# A nanobody against the KH domain of ribosomal protein uS3

The target is the type-2 KH domain of uS3, a small ribosomal subunit protein from Salinispora tropica. The site combines an exposed strand edge with neighbouring helices and a loop.

Target sequence: IRRMMSKGLERAGISKVDIERTRDRVRVDIHTARPGIVIGRKGAEADRIRGKLEKLTGKQVQLNIIEVK

Starting nanobody: QVQLVESGGGLVQAGGSLRLACIASGRTSIIKIVAWFRQAPGKEREFVAAIFLGLGINYYGESVKGRFTISRDNAKNTVYLQMNRLKPEDTAVYFCAAAREYTSGPNRPEAYDFWGQGTQVTVSS

Predicted structure:
Amino acid sequence: IRRMMSKGLERAGISKVDIERTRDRVRVDIHTARPGIVIGRKGAEADRIRGKLEKLTGKQVQLNIIEVK
Amino acid sequence: QVQLVESGGGLVQAGGSLRLACIASGRTSIIKIVAWFRQAPGKEREFVAAIFLGLGINYYGESVKGRFTISRDNAKNTVYLQMNRLKPEDTAVYFCAAAREYTSGPNRPEAYDFWGQGTQVTVSS
């Protein structure tokens, strides 16, 4: 999961990625200094990331983007 | 035309919890993002959290990391802000806002087309 997060997002200034799994869901917290890059135009980049994580894990993914300084 | 009404504000002791609700009415099908902002007296409006309706994406400001959760009621036009471990510095008027378009900058007040009147949250020490 962490390796997949680094593809195409190297410019996003991601400082931390937290992953919490339950039986039915995965929560992924992306801590970034550049949230606009992670979100992408009209949210497209964040939606792409969430979709790829769902395919990879086979579970529902809640993607949280957390702004850091 | 969309109307937003906040509820759930009030007085709570430090360490306590509150849940705010943002209830939307009117042409709510056009709403893509709902967000919470807050404003303490004498300070600028501060972004708190946003939810991208339909995308399963939430966004949180730095100051509320890990303490607040934004969510949506599946059956209703209602967005909640769950506020835990409240501190006196969380005291503010909390505003709900809604945008008709997704944006890469949901922390910017300029992105939002509709605003509620605000609800007071007061956290005592």
């Amino acid at each position: 999961i962490r390796r997949m997060m680094s593809k195409g997002l190297e410019r996003a200034g991601i400082s931390k990625v937290d992953i919490e799994r339950t039986r039915d869901r995965v929560r992924v917290d992306i801590h970034t200094a550049r949230p606009g890059i992670v979100i992408g135009r009209k949210g497209a980049e964040a939606d792409r990331i969430r979709g790829k994580l769902e395919k990879l894990t086979g579970k529902q993914v809640q993607l949280n983007i957390i702004e850091v300084k | 035309q969309v109307q937003l009404v906040e509820s759930g504000g009030g007085l709570v002791q430090a360490g306590g919890s509150l849940r705010l609700a943002c209830i939307a009415s009117g042409r709510t099908s056009i709403i893509k993002i709902v967000a919470w902002f807050r404003q303490a007296p004498g300070k600028e409006r501060e972004f708190v959290a946003a939810i991208f309706l339909g995308l399963g994406i939430n966004y949180y400001g730095e100051s509320v990391k890990g303490r607040f959760t934004i969510s949506r009621d599946n059956a209703k036009n209602t967005v909640y802000l769950q506020m835990n471990r409240l501190k006196p510095e969380d005291t503010a008027v909390y505003f709900c806002a809604a945008a008709r378009e997704y944006t890469s900058g949901p922390n910017r007040p300029e992105a939002y087309d509709f605003w509620g009147q605000g609800t007071q949250v007061t956290v005592s020490s």

Numbering runs sequentially along each chain, without an antibody scheme. All structures are computed, and the effect of each swap is inferred from how a model rates the interface, not from measurement.

At the start, binder residues 56–60, from CDR2 into the framework, lie along the target's Q62–E67 strand, while CDR3 reaches target G36, I39 and K42. Each variant is built on and compared with the reference, the best design so far. Swaps always refer to binder residues.

## CDR2 and CDR3 around the strand edge

The first variant combines L55→V and Y102→W. L55 rests against target D47 and has a backbone hydrogen bond to target R50, while Y102 lies against target K42. The predicted loss is large. No reliable binding pose emerges, so the new contacts are unknown. A shorter aliphatic or a bulkier aromatic could each disturb the fit.

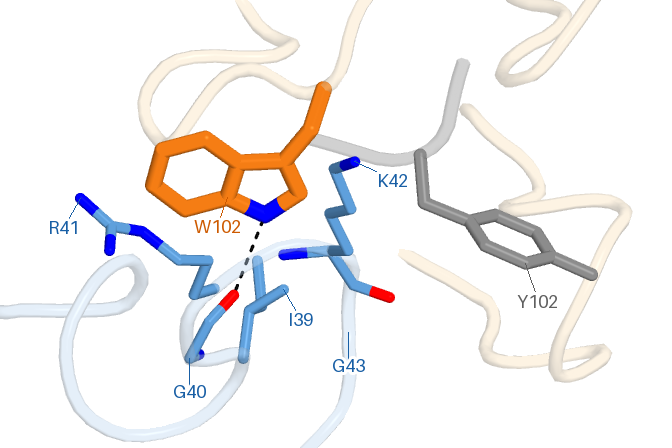
Y102→W beside target I39 and G40–G43, with the old side chain gray, the new one orange and target residues blue. In every panel, a dashed line is a polar contact in that particular model; the discussion ignores those that don't recur across predictions.

N107→D changes a CDR3 residue that only grazes target E67. The modelled interaction gets much weaker, and again the pose is uncertain. Aspartate is nearly the same shape as asparagine, so the likely problem is a negative charge next to a glutamate.

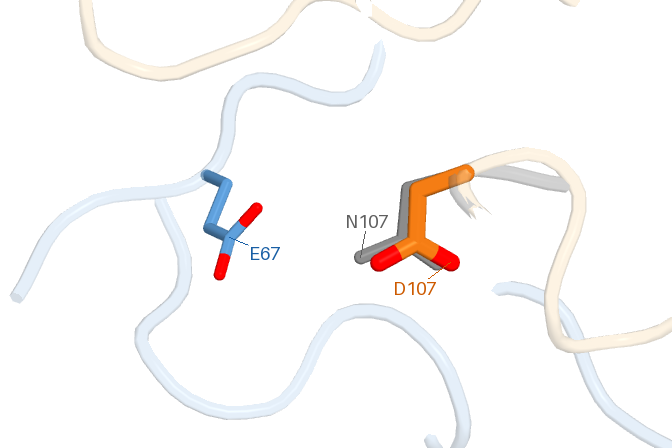
N107→D with target E67.

N58→T alters a residue whose backbone hydrogen-bonds to the backbone of target L63 and I65. This gives a large predicted loss, with no dependable pose. Threonine can make the same backbone bonds and usually suits strands, so the known contacts don't explain the result.

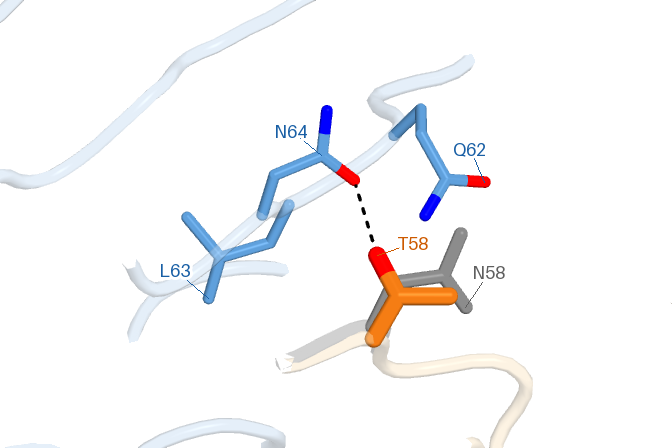
N58→T with target Q62, L63 and N64.

The next variant pairs K32→R, at a CDR1 position with no consistent target contact, with N107→D at the edge of target E67. The modelled interaction is far weaker. R32 makes no lasting contact either, D107 sits close to the similarly charged E67, and binder S104 leaves target G36. N107→D already gives a large loss alone, so repulsion is the simplest reading.

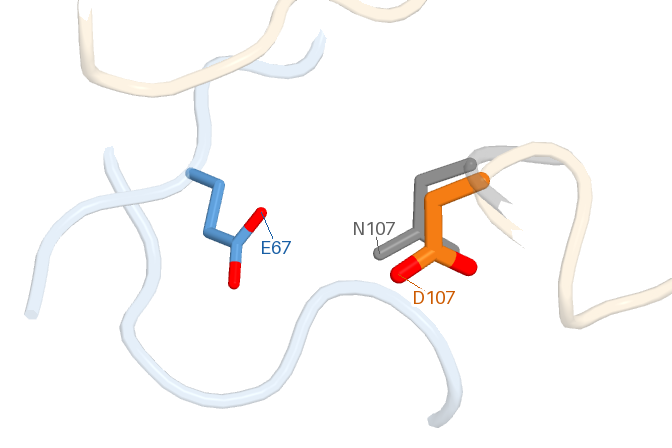
N107→D, here in the double swap, with target E67.

G56→R adds a side chain where glycine uses its backbone to hydrogen-bond with target Q62 and L63. The modelled interaction gets stronger, and this variant becomes the reference. R56 keeps those bonds and reaches target Q60, although it also comes near the positive target R50. Binder K65 loses target I66, and binder S104 loses target G36. The extra surface buried along the strand plausibly outweighs these costs.

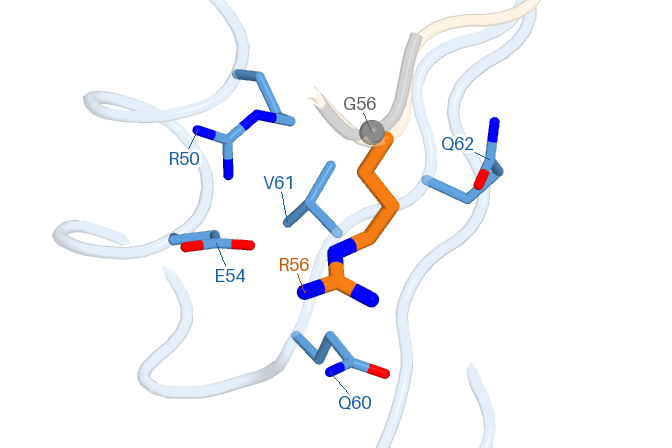
G56→R with target R50, E54, Q60, V61 and Q62.

T103→W enlarges a CDR3 residue that brushes target I39, G40, K42 and G43. The result is a predicted loss. Despite its size, tryptophan only skims I39 and K42, suggesting that this loop offers no pocket for the ring.

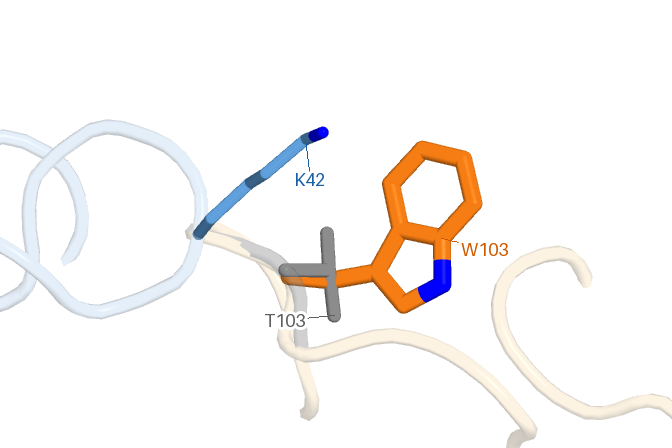
T103→W with target K42.

R56→D reverses the charge of the residue lying against target Q60 and near target R50. The modelled interaction weakens sharply. The backbone bonds survive, but the Q60 contact goes. Binder S104 shifts from target G40 back to G36, and binder L55 and K65 regain target D47 and I66. An acid near R50 looks sensible on paper, but aspartate probably lacks the reach, and the nearby target E54 may also disfavour it.

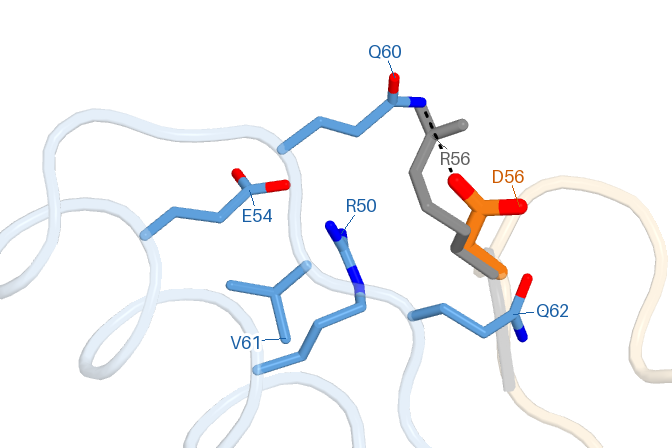
R56→D with target R50, E54, Q60, V61 and Q62.

## CDR3 and the loop around target K42

Y102→R and G105→A come together. Y102 contacts target K42, while G105 has no regular partner on the target. The pair brings a predicted gain, and both swaps are carried forward. R102 still lies against K42, and A105 stays clear of the target. Arginine and lysine can touch through their hydrocarbon portions while their charges point apart, and alanine may stiffen the loop, but neither swap can be credited separately.

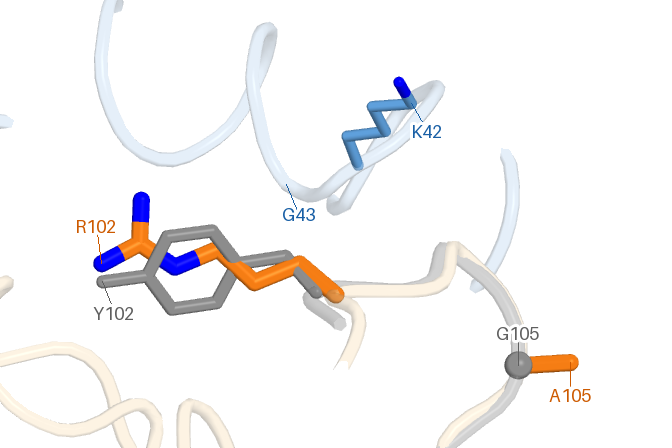
Y102→R and G105→A with target K42 and G43.

R102→Q puts a shorter, neutral side chain at the contact with target K42. The modelled interaction gets weaker. Q102 still touches K42, but binder S104 loses target G40. Removing a positive charge beside a lysine evidently doesn't help here, and arginine's length may matter for positioning the loop.

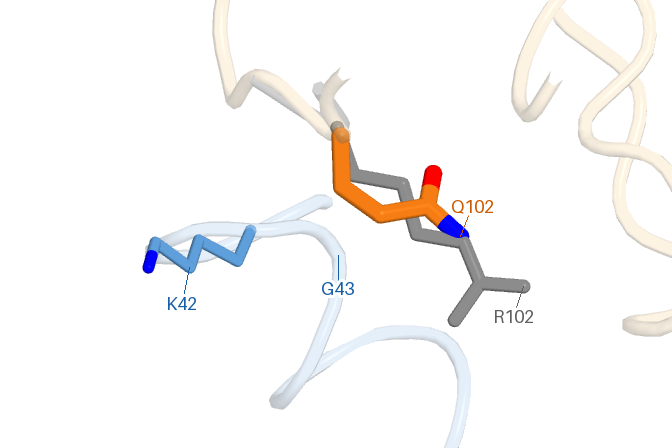
R102→Q with target K42 and G43.

Next come N58→Y, in the backbone pairing with target L63 and I65, and S104→N, where serine rests on target G40. Together they give a predicted loss. Y58 keeps the pairing and adds target Q62 and N64, while N104 spreads across target G36, I39 and G40. However, binder R56 loses its hydrogen bond and packing with target Q62, and binder I57 loses target L63. The new contacts may come at the expense of the strand's fit, though either swap could be responsible.

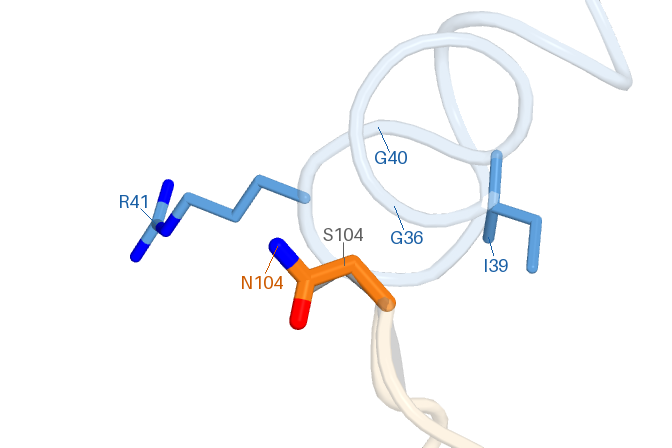
S104→N with target G36, I39, G40 and R41.

A99→L changes a residue near the base of CDR3 that has no persistent contact with the target. The modelled interaction strengthens, making this the new reference. L99 doesn't engage the target either, so contacts offer no explanation. The larger hydrophobic side chain might support CDR3 from within the nanobody.

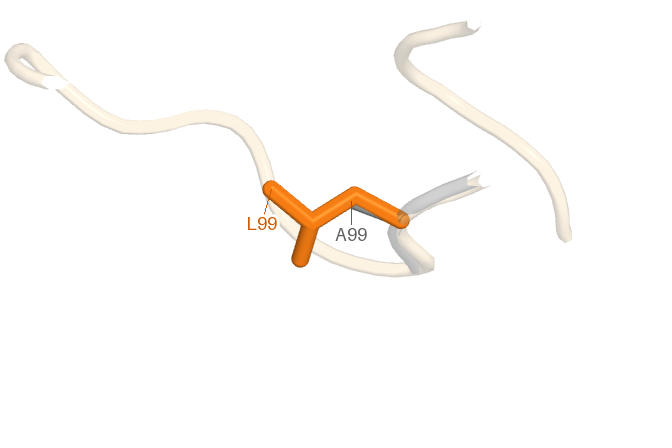
A99→L, with no target residue near enough to draw.

## The CDR2 strand and the flanking loops

Y59→R replaces a ring that sits against target P35, I39 and I65 and hydrogen-bonds to target E67. A large predicted loss follows. R59 forms a salt bridge with E67 and retains P35 and I65, but loses I39. Tyrosine probably suits this patch because it covers hydrophobic surface and satisfies the acid at once, and an exposed salt bridge seems a poor substitute.

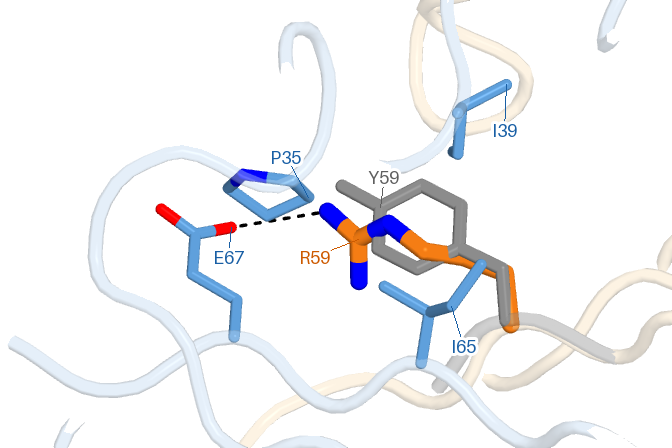
Y59→R with target P35, I39, I65 and E67.

I30→S makes a CDR1 position small and polar where isoleucine has no stable target contact. The modelled interaction is essentially unchanged, and the reference stays. Serine also remains out of contact, consistent with a position outside the interface.

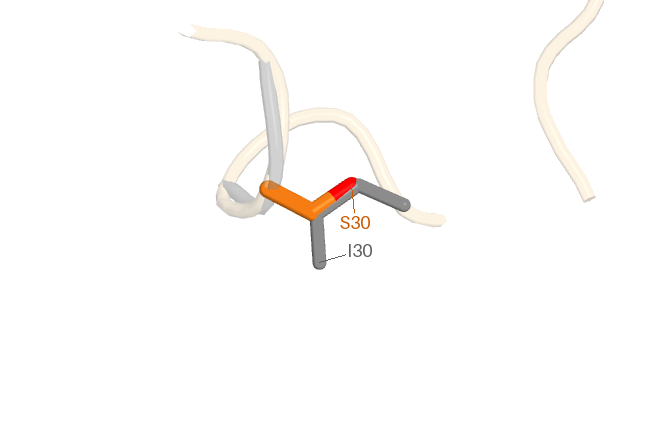
I30→S, with no target residue within drawing range.

L55→A is combined with R102→P. In the reference, L55 hydrogen-bonds through its backbone to target R50, and R102 lies along target K42. The modelled interaction comes out weaker. Both contacts persist, and binder E101 even gains a salt bridge with K42, so the contacts don't account for the loss. Lost leucine bulk or proline's backbone constraint could be involved.

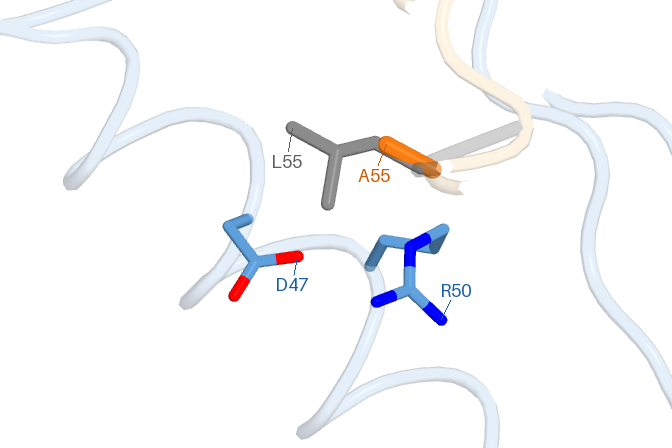
L55→A with target D47 and R50.

R56→E places an acid where arginine lies over target Q60 and Q62, near target R50. This is a predicted loss. E56 keeps the backbone bonds and the Q62 contact and forms a salt bridge with target R25, but gives up Q60. Binder L55 also trades its hydrogen bond to target R50 for contact with target D47. Glycine, aspartate and glutamate all miss Q60, which supports the idea that arginine's reach matters.

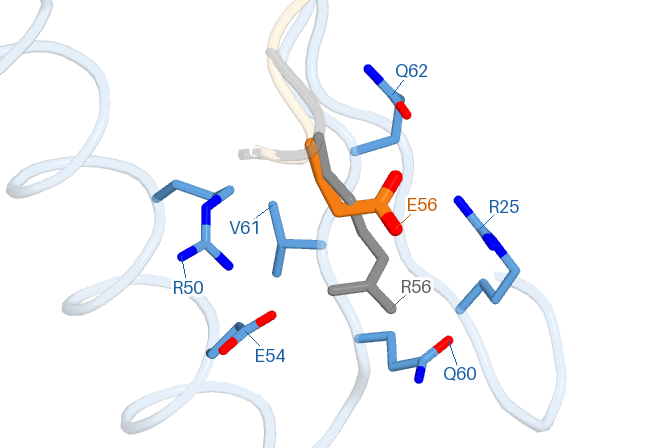
R56→E with target R25, R50, E54, Q60, V61 and Q62.

I30→S and V34→M together alter CDR1 residues that have no sustained contact with the target. There is no appreciable predicted change, and neither swap is kept. S30 and M34 stay off the interface too, so the model appears tolerant of these substitutions.

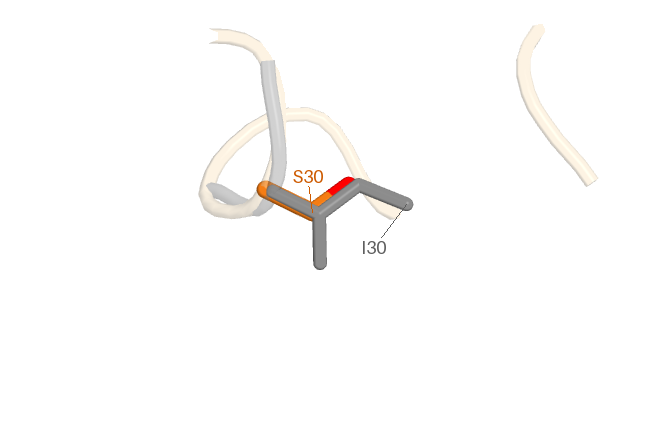
I30→S from the double swap, with no target residue close enough to show.

Y59→R is paired with S104→Q. Y59 covers target P35, I39 and I65 and bonds to target E67, while S104 touches target G40. The modelled interaction becomes much weaker. R59 makes its salt bridge with E67 but keeps only P35 of the hydrophobic patch. Q104 contacts target G36, I39 and G40 and hydrogen-bonds to the backbone of target R41. Y59→R alone gives a large loss, so it is the likely cause, and the glutamine's added contacts don't rescue it.

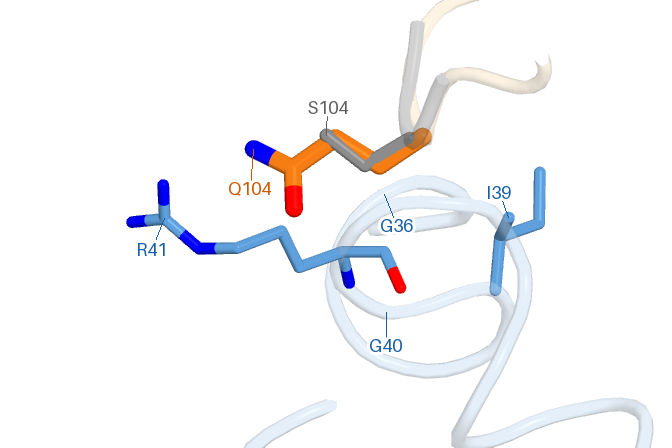
S104→Q with target G36, I39, G40 and R41.

## The whole interface

The best design carries G56→R, A99→L, Y102→R and G105→A. Its modelled interaction is far stronger than that of the starting nanobody, and the interface is predicted with confidence.

Final sequence: QVQLVESGGGLVQAGGSLRLACIASGRTSIIKIVAWFRQAPGKEREFVAAIFLGLRINYYGESVKGRFTISRDNAKNTVYLQMNRLKPEDTAVYFCAALRERTSAPNRPEAYDFWGQGTQVTVSS

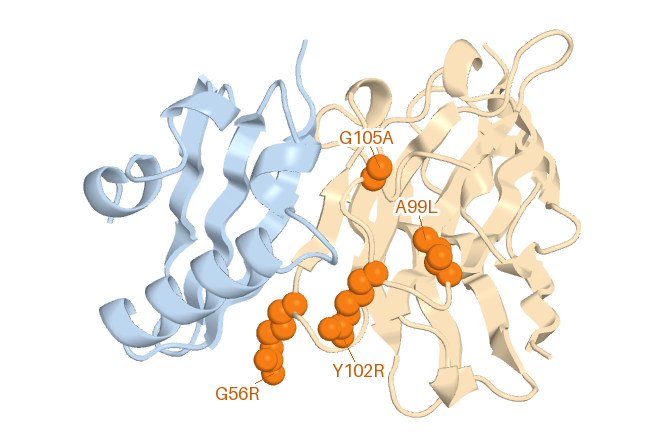
The final complex, with the target pale blue, the binder pale orange and side chains that differ from the start as orange spheres.

The predictions favor a binder that pairs its backbone with the target's strand, using positions 56, 58 and 60 against target L63, I65 and E67. Around that pairing, they favor a long arginine at 56 reaching target Q60 and Q62, asparagine at 58, and tyrosine at 59 covering target P35, I39 and I65 while bonding to E67. Binder I57 provides hydrophobic contact with target A46, D47 and L63, binder F52 and P106 meet target I39, and binder E62 forms a salt bridge with target K69, though none of these was varied.

In CDR3, the favored combination is arginine at 102 against target K42, serine at 104 against target G40, and L99 and A105 as possible internal support. The predictions argue against acids at 56 or 107, threonine at 58, arginine at 59, glutamine at 102 and tryptophan at 103. Shortening L55 and enlarging S104 appear only in double swaps with predicted losses, so they remain unresolved. On this surface, no variant that introduces a new salt bridge gives a predicted gain, and preserving the strand pairing and the packing around it looks like the better guide.